Target, muscle fatty acid-binding protein: MEFVGKKYKMTSSENFDEFMKTIGVGLITRKAANAVTPTVELRKDGDEYNLVTSSTFKTTEMKFKPGEEFEEDRADGAKVKSVCTFEGNTLKQVQKAPDGLEVTYVREFGPEEMKAVMTAKDVTCTRVYKVQ

Starting nanobody, numbered sequentially along the chain: EVQLVESGGGVVQPGRSLRLSCAASGFTLSSSDMHWVRQAPGKGLEWIGNIKSDGSTAYNPSLKSLVTISRDDSTNTLYLQMNSLRAEDTAIYYCAKVRDGKNSSDIFAFLAYWGKGTLVTVSS

A model of the two together, with the target as the first chain:
Amino acid sequence: MEFVGKKYKMTSSENFDEFMKTIGVGLITRKAANAVTPTVELRKDGDEYNLVTSSTFKTTEMKFKPGEEFEEDRADGAKVKSVCTFEGNTLKQVQKAPDGLEVTYVREFGPEEMKAVMTAKDVTCTRVYKVQ
Amino acid sequence: EVQLVESGGGVVQPGRSLRLSCAASGFTLSSSDMHWVRQAPGKGLEWIGNIKSDGSTAYNPSLKSLVTISRDDSTNTLYLQMNSLRAEDTAIYYCAKVRDGKNSSDIFAFLAYWGKGTLVTVSS
């Protein structure tokens, strides 16, 4: 995987505010989210992966093994279950909450950019990141 | 439940100093990284700085000579000292506690508990 260890910094964002509203993110948090340009890096350690997201506010980590369910915190603080899988250079994630809300993330890693498409209900957000 | 209440805002003349407070409840300030941010009229959020659980601070380079972040653990209160205020410092000032949690979504890099803010107006 040539994209492991590459750092991708966000350069464009489309419909992110509407996506965040759809999943229940409050106004002030949305203002902060719309004002930052995060950097993403996928790391690998043995059979475990770590998707590292960094911003002015925080660096977060999502550690997973492909196909194995894990728990994470949703943007509104709810505990949710996620499964990540790879299809070639595409990382697919399905996040399910007890209330029935399902969020999907499709991250396509390329040599010069990574494209993230996030979907909840009828709302789709596209964010593009460029290699540093 | 986590609550943050900012206070100390108001109208102040250019060149003056002002100390803002952030009263925290539902958690211990010294157990978390705390941030100050501001939003000027018609602008996006601007990060001012933080104080980590160990007491170390970091600041926005453009503001670091003008601001100091501190806390009083006995009153669970976070402070922002601002000096030599100018009209461009007019803003709503928020304190924020970054959420702890395991998540790699783009949103989590900026998830926080926020106060309602306190308005500072720098005007002659």
């Amino acid at each position: 995987m040539e994209f492991v260890g590459k750092k991708y910094k966000m350069t464009s964002s489309e419909n992110f505010d509407e996506f965040m509203k759809t999943i229940g993110v409050g106004l002030i948090t949305r203002k902060a989210a719309n004002a930052v340009t995060p950097t993403v890096e996928l790391r690998k350690d043995g059979d475990e992966y770590n998707l590292v997201t960094s911003s002015t506010f925080k660096t977060t980590e999502m550690k997973f093994k492909p196909g194995e369910e894990f728990e994470e915190d949703r943007a509104d603080g709810a505990k949710v279950k996620s499964v990540c899988t790879f299809e070639g250079n595409t990382l697919k994630q399905v996040q399910k909450a007890p209330d029935g809300l399902e969020v999907t993330y499709v991250r396509e890693f390329g040599p010069e950019e990574m494209k993230a498409v996030m979907t909840a209900k009828d709302v789709t957000c596209t964010r593009v990141y460029k290699v540093q | 439940e986590v609550q943050l209440v900012e206070s100390g805002g108001g109208v102040v003349q250019p060149g003056r100093s002002l100390r803002l407070s952030c009263a925290a409840s539902g958690f211990t300030l010294s157990s978390s990284d705390m941030h100050w941010v501001r939003q000027a009229p018609g602008k996006g959020l601007e990060w001012i700085g933080n104080i980590k659980s160990d007491g170390s601070t970091a600041y926005n380079p453009s503001l670091k000579s003008l601001v100091t972040i501190s806390r009083d653990d006995s009153t669970n209160t976070l402070y922002l000292q601002m000096n030599s205020l100018r009209a461009e410092d007019t803003a709503i000032y928020y304190c924020a506690k970054v959420r702890d949690g395991k998540n790699s979504s783009d949103i989590f890099a900026f998830l926080a508990y926020w106060g309602k803010g306190t308005l500072v107006t720098v005007s002659s």

The structures and effects described here came from a prediction model and may not reflect real binding.

## Step 1: N103T/S104R

In the binder's CDR3 loop, N103 hydrogen-bonded to target T60 and D73, and S104 rested against target M62. The double mutant was predicted to bind worse, so the starting design remained the parent sequence. It could not be placed reliably on the target, which left the cause unclear.

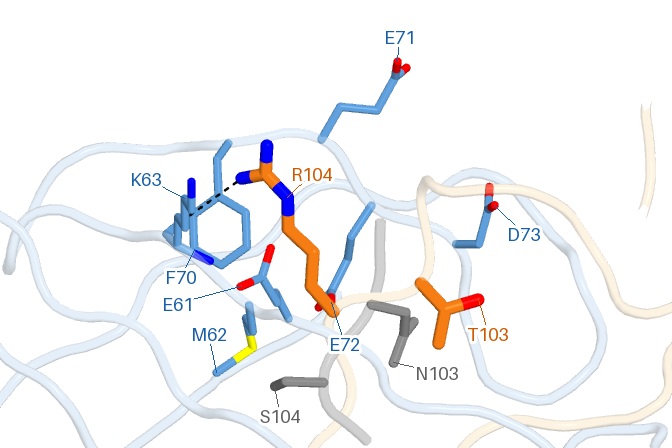
N103T/S104R near target M62 and D73, with old side chains in gray, new ones in orange and target residues in blue. Here and below, any dashes link polar atoms that lie close in one sampled model; the text goes by what most predictions agree on, which may be fewer bonds.

## Step 2: G101L/N103Q

CDR3 residue G101 only grazed target K58 and D73, while N103 bonded to target T60 and D73. Predicted affinity was higher, and this variant became the parent sequence. L101 lay against target D73. Q103 reached target M62, K63 and E72, hydrogen-bonded to the K63 backbone, and took over main-chain pairing with D73 from binder K102. The longer amide may have bridged the target's strands better, though neither mutation was tested alone.

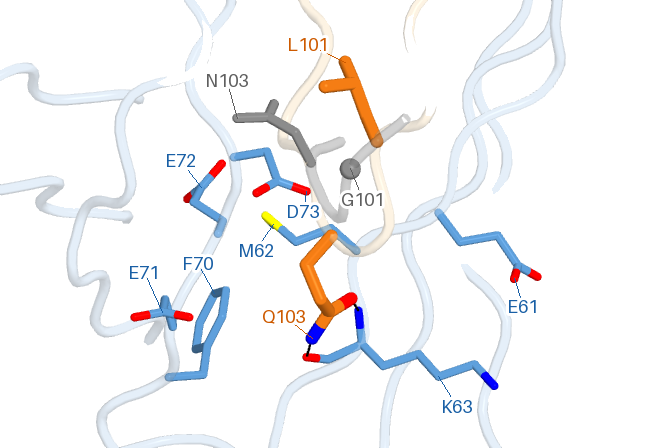
G101L/N103Q with target M62, K63, E72 and D73.

## Step 3: D106W/I107W

Further along CDR3, D106 now had only faint contact with target T53 and T60. I107 sat among target F16, F19, Y105 and M118. Predicted affinity was essentially unchanged, and the parent sequence stayed. W106 met target I23 and R74 and hydrogen-bonded to Q95 and Y105, while W107 spanned target F16, V36, P38, T53, T60 and R127. The rings seemingly traded one useful set of contacts for another.

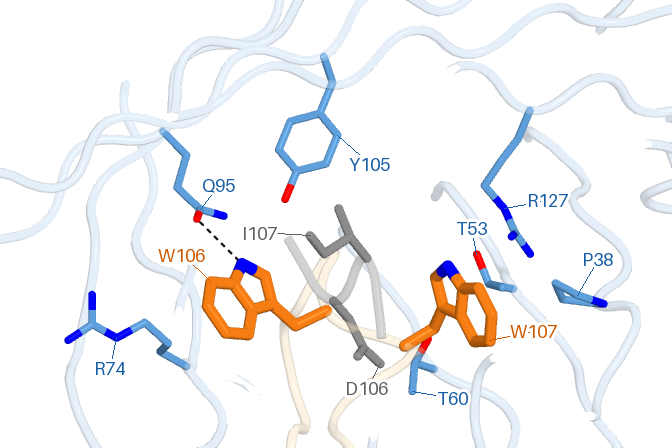
D106W/I107W among target P38, R74, Q95 and Y105, with the old binder overlaid on the new pose.

## Step 4: D100Q/S104V

Binder D100 brushed target K58. S104 paired its main chain with target E61 and hydrogen-bonded to the D73 backbone. The variant underperformed in silico and was dropped. Q100 remained peripheral, and V104 kept the pairing and touched target T60. Valine has no hydroxyl, so losing the bond to target D73 was a plausible cost, despite a new salt bridge between binder D106 and target R107.

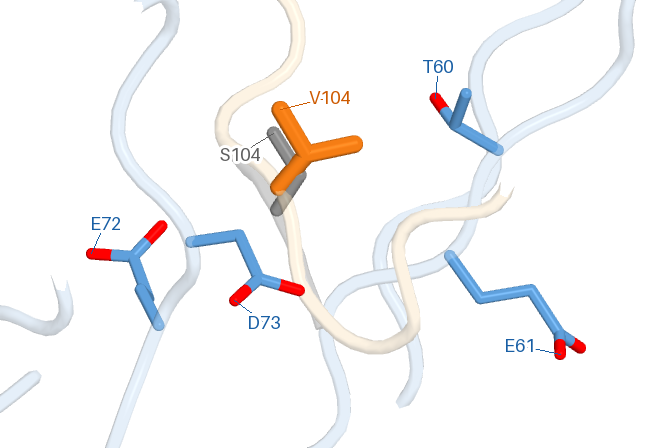
S104V beside target T60, E61 and D73.

## Step 5: Q103N/I107W

Q103 had lain along target M62, K63 and E72, and I107 in the hydrophobic cluster around target F16. This pair was predicted to bind about as well as the parent sequence and was not kept. N103 gave up that packing but bonded to the target backbone at K63, E71 and D73. W107 spread over a patch including target A33, V36 and P38. A loss and a gain may have cancelled.

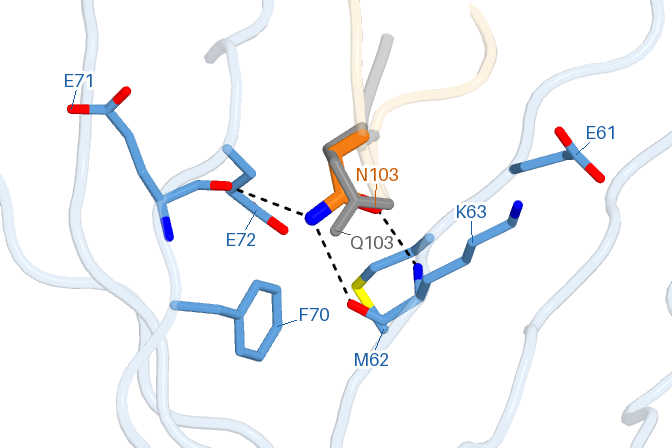
Q103N with target M62, K63, E71 and E72.

## Step 6: R99Y/K102R/F108T

In CDR3, R99 contacted target K58, A75 and D76, and the K102 backbone bonded to target D73. F108 nestled among target F16, M20, I23, V25 and A75. The triple mutant was expected to be a far weaker binder and was discarded. No dependable pose emerged. A small polar threonine would suit the greasy site of F108 poorly, but the other mutations could also have contributed.

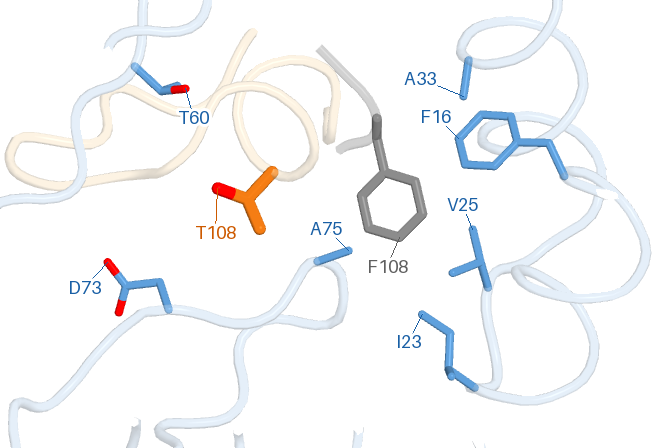
F108T overlaid on the earlier design's pose, near target F16, I23, V25 and A75.

## Step 7: V98D/D106W/I107W

V98, at the base of CDR3, leaned on target F57 and K58. D106 was scarcely engaged, and I107 lay by target F16 and F19. This combination outperformed the parent sequence in silico and replaced it. D98 formed a salt bridge with target K58, and the tryptophans sat much as in step 3. Only V98D distinguished the two variants, so it made the difference in this background, probably through charge pairing.

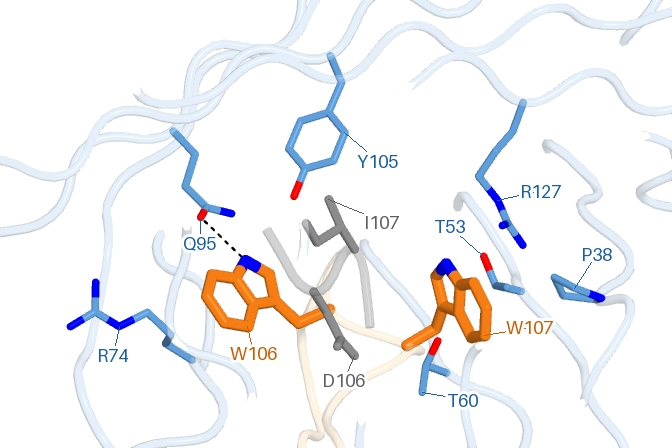
D106W/I107W with target T53, R74, Q95 and R127, the old binder superimposed on the new pose.

## Step 8: L101W/K102F/W107T

L101 and K102 both contacted target D73, and W107 covered the patch around target F16, V36 and P38. Predicted affinity was much lower, and the parent sequence was retained. The pose shifted, with W101 hardly engaged and F102 against target D73. T107 lay by target T53, S54, S55 and K58, and was probably too small to replace the indole ring.

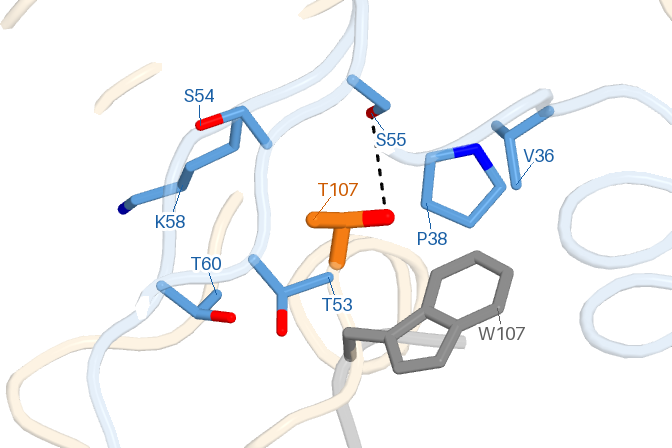
W107T with target V36, P38, T53 and S55.

## Step 9: D100G/F110S

D100 skimmed target K58 and D73, while F110, late in CDR3, rested on target F57 and K58. Together the mutations were predicted to stabilize the complex, and both were carried forward. G100 stayed marginal, and S110 touched only target K58. The contacts did not explain the gain, although smaller residues may have eased the loop's fit.

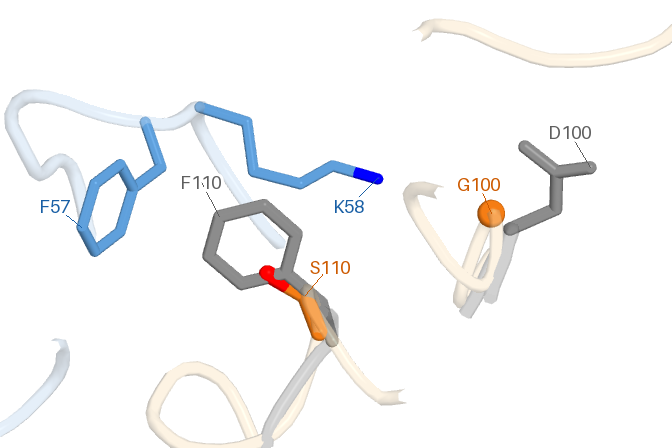
D100G/F110S beside target F57 and K58.

## Step 10: L101F/A109I

L101 lay against target D73 and A75, and A109 lightly touched target V25, T29 and A75. The variant was predicted to bind far worse and was set aside. Both new side chains met target R74 and A75, with F101 also on D73. No lost contact accounted for the result; crowding near target A75 was one possibility.

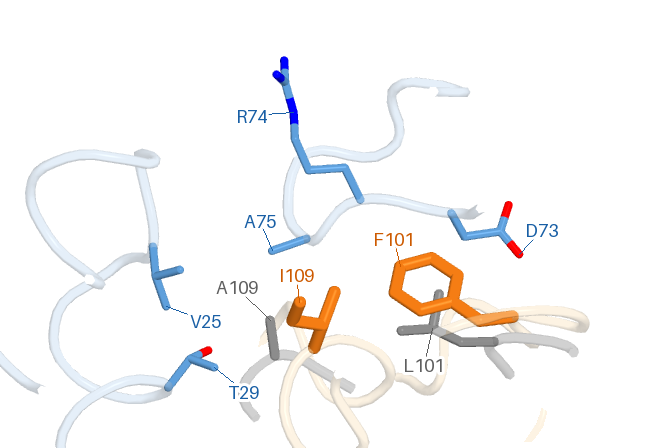
L101F/A109I around target D73, R74 and A75.

## Step 11: W106D/W107I

W106 contacted target I23, R74 and Q95, and W107 covered target F16, V36, P38, T53 and T60. Restoring the starting residues was predicted to destabilize the complex greatly, so the tryptophans stayed. D106 touched target A75 and bonded to Y105, while I107 lay along the target's T53–T60 stretch, away from F16, V36 and P38. The tryptophan pair had been neutral in step 3, which suggested that the loop had since come to depend on it.

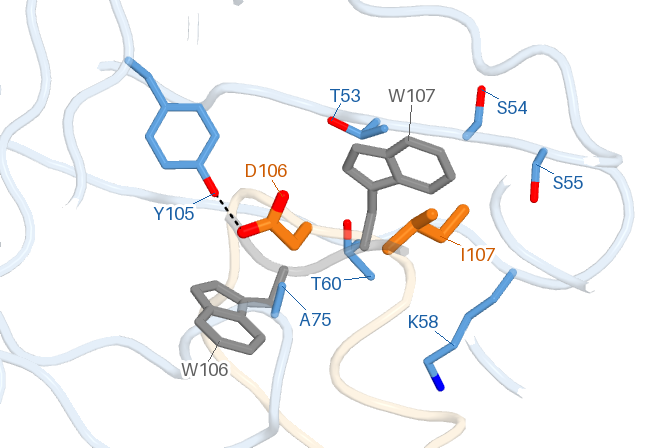
W106D/W107I with target T53, S55, A75 and Y105.

## Step 12: Q103N/W107I

Q103 rested on target M62 and K63, and W107 on the hydrophobic patch at target V36. This variant underperformed badly in silico and was not adopted. N103 bonded to the target backbone as in step 5. I107 again missed the patch, and binder F108 lost target F16 and M20. Since Q103N had been tolerated alongside W107, removing the ring was the likelier cause.

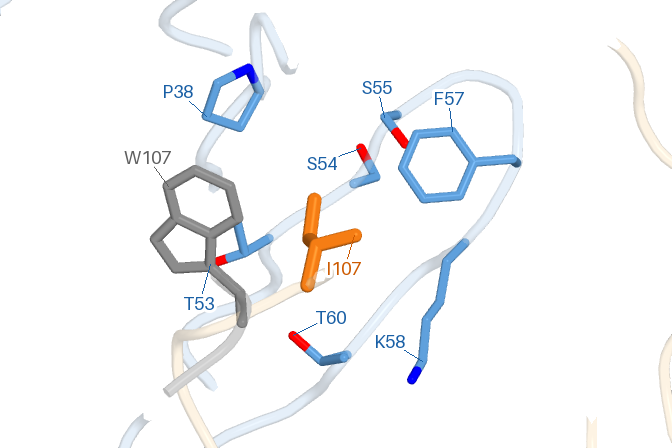
W107I near target P38, T53, S55 and F57.

## Step 13: Q103R/A109L

The Q103 side chain hydrogen-bonded to the backbone of target K63, and A109 sat loosely near target A75. A much weaker binder was expected from this pair, and the parent sequence stood. R103 touched target M62 and F70 but lost the K63 bond, while L109 pressed on target A75. Either that lost bond or bulk at binder position 109, as in step 10, could have been responsible.

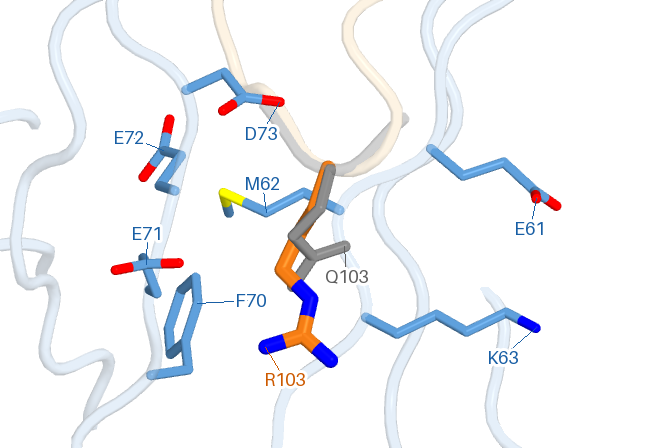
Q103R with target M62, K63, F70 and D73.

## Step 14: L101Q/W107I

L101 touched target D73 and A75, and W107 reached target F16, V36 and P38. Predicted affinity fell sharply, and neither mutation was kept. Q101 found no lasting contact, and I107 met only target T53, S54 and S55. The recurring loss of the hydrophobic patch pointed to W107I, though L101Q may have added to it.

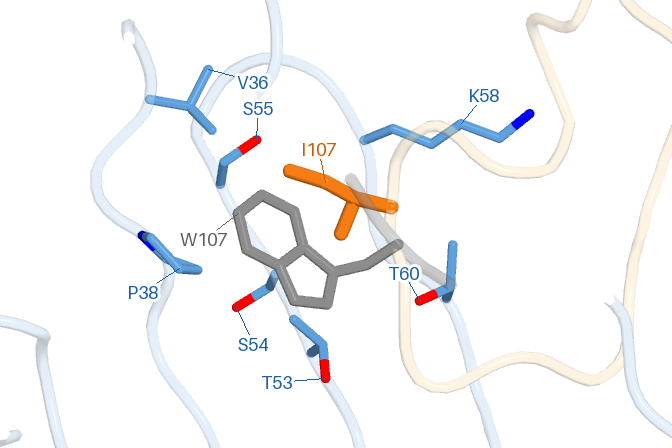
W107I with target V36, P38, S54 and S55.

## Step 15: R99K/S104R

R99 hydrogen-bonded to the backbone of target A75, and S104 to that of target E61 and D73. The mutant was predicted to bind much worse and was dropped. As with S104R in step 1, its placement was too uncertain to read contacts from. Arginine may not have fitted so close to the target backbone, but its effect was never isolated.

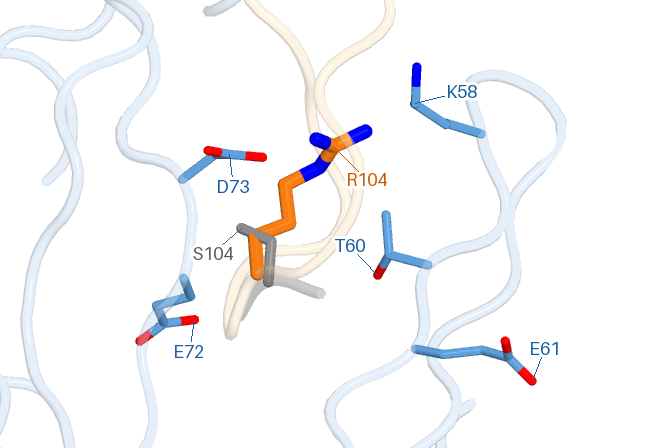
S104R near target T60, E61 and D73.

## Step 16: A58K/L101A

Binder A58, in CDR2, had no persistent contact with the target, whereas L101 lay on target D73 and A75. The variant was expected to be a stronger binder and became the parent sequence. The new lysine was also unengaged, and A101 only skirted target K58 and D73. Binder W107 gained contact with target K58, perhaps reflecting a resettled loop, but the contacts gave no clear explanation.

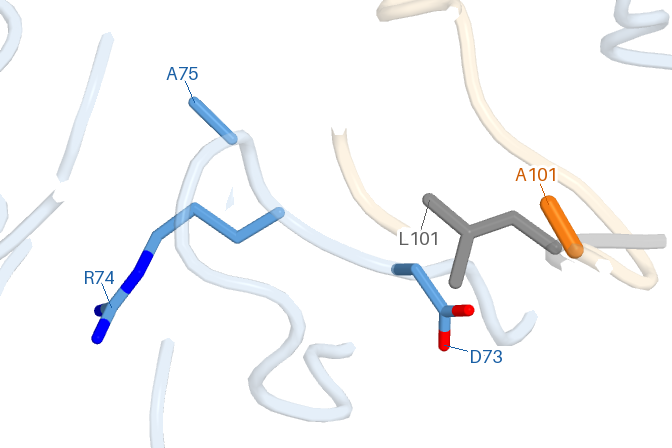
L101A beside target D73, R74 and A75.

## Step 17: Q103R/W107E

Q103 lay along target M62, K63 and E72, and W107 now contacted target A32, A33, V36, S55, F57 and K58. The mutations were predicted to destabilize the complex severely and were rejected. R103 preserved the glutamine's hydrogen bonds this time. E107 bonded to target S55 but lost A32, A33, V36 and F57, suggesting that a carboxylate was a poor match for this largely nonpolar surface.

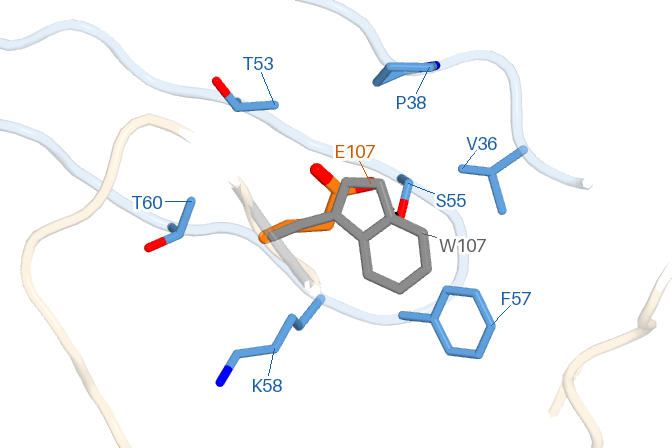
W107E with target V36, S55, F57 and K58.

## Step 18: S104G/S105R

S104 bonded to the target backbone at E61 and D73. Binder S105 touched target M62 and hydrogen-bonded to target T53 and R107. In silico, the variant underperformed by a wide margin and was not kept. G104 lost the bond to target D73, and binder R105 put a positive charge beside target R107. Charge repulsion and the missing hydroxyls were both plausible causes.

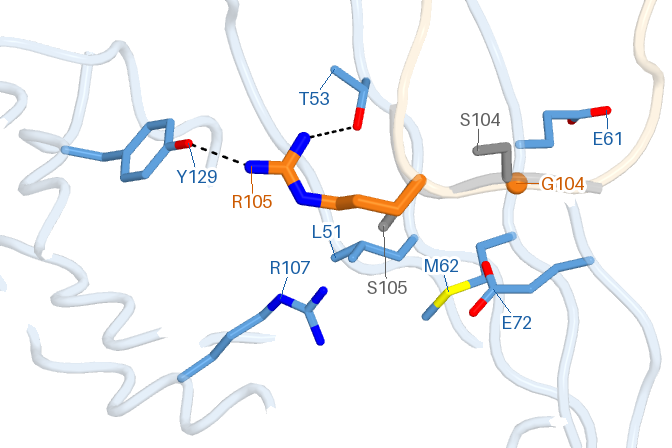
S104G/S105R among target T53, E61, M62 and R107.

## Final design

The best design came from step 16 and was predicted to bind far better than the start. It carried A58K/V98D/D100G/G101A/N103Q/D106W/I107W/F110S.

Final sequence: EVQLVESGGGVVQPGRSLRLSCAASGFTLSSSDMHWVRQAPGKGLEWIGNIKSDGSTKYNPSLKSLVTISRDDSTNTLYLQMNSLRAEDTAIYYCAKDRGAKQSSWWFASLAYWGKGTLVTVSS

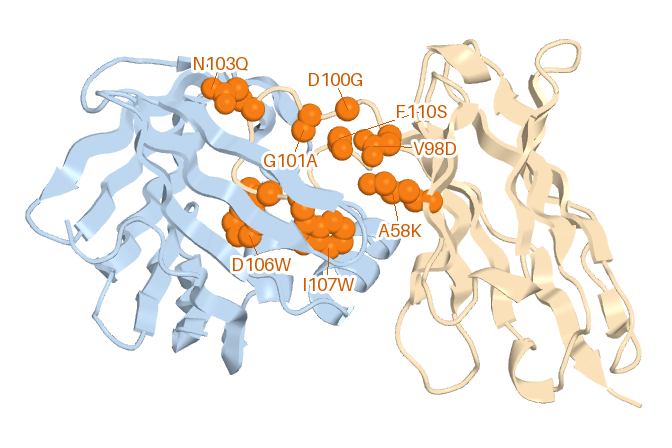
The final complex, with the target in pale blue, the binder in pale orange and side chains that differ from the start as orange spheres.

## What the target wants from a binder

The predictions favored a CDR3 with large aromatics at 106–108. W106 lay against target F16, F19, Y105 and M118, W107 against target A32, A33, V36 and F57, and F108 against target F16, M20 and V25. Once W107 was in the parent sequence, every variant replacing it had much lower predicted affinity, although each carried other mutations too.

Around this core, the predictions favored specific polar partners: aspartate at 98 for target K58, glutamine at 103 and serine at 104 for the target backbone at E61, K63 and D73, and serine at 105 for target R107. Binder R99 also bonded to the target backbone. Framework residues V37, L45, W47, Y94 and W114 covered target F57 and the I28–A32 helix, but were never varied.

Small residues at binder positions 100, 101, 109 and 110 suited the best design. With the caution that mutations were tested in groups, the predictions argued against aromatics at 101, bulk at 109, arginine at 103–105, and smaller or polar replacements for the rings at 107 and 108.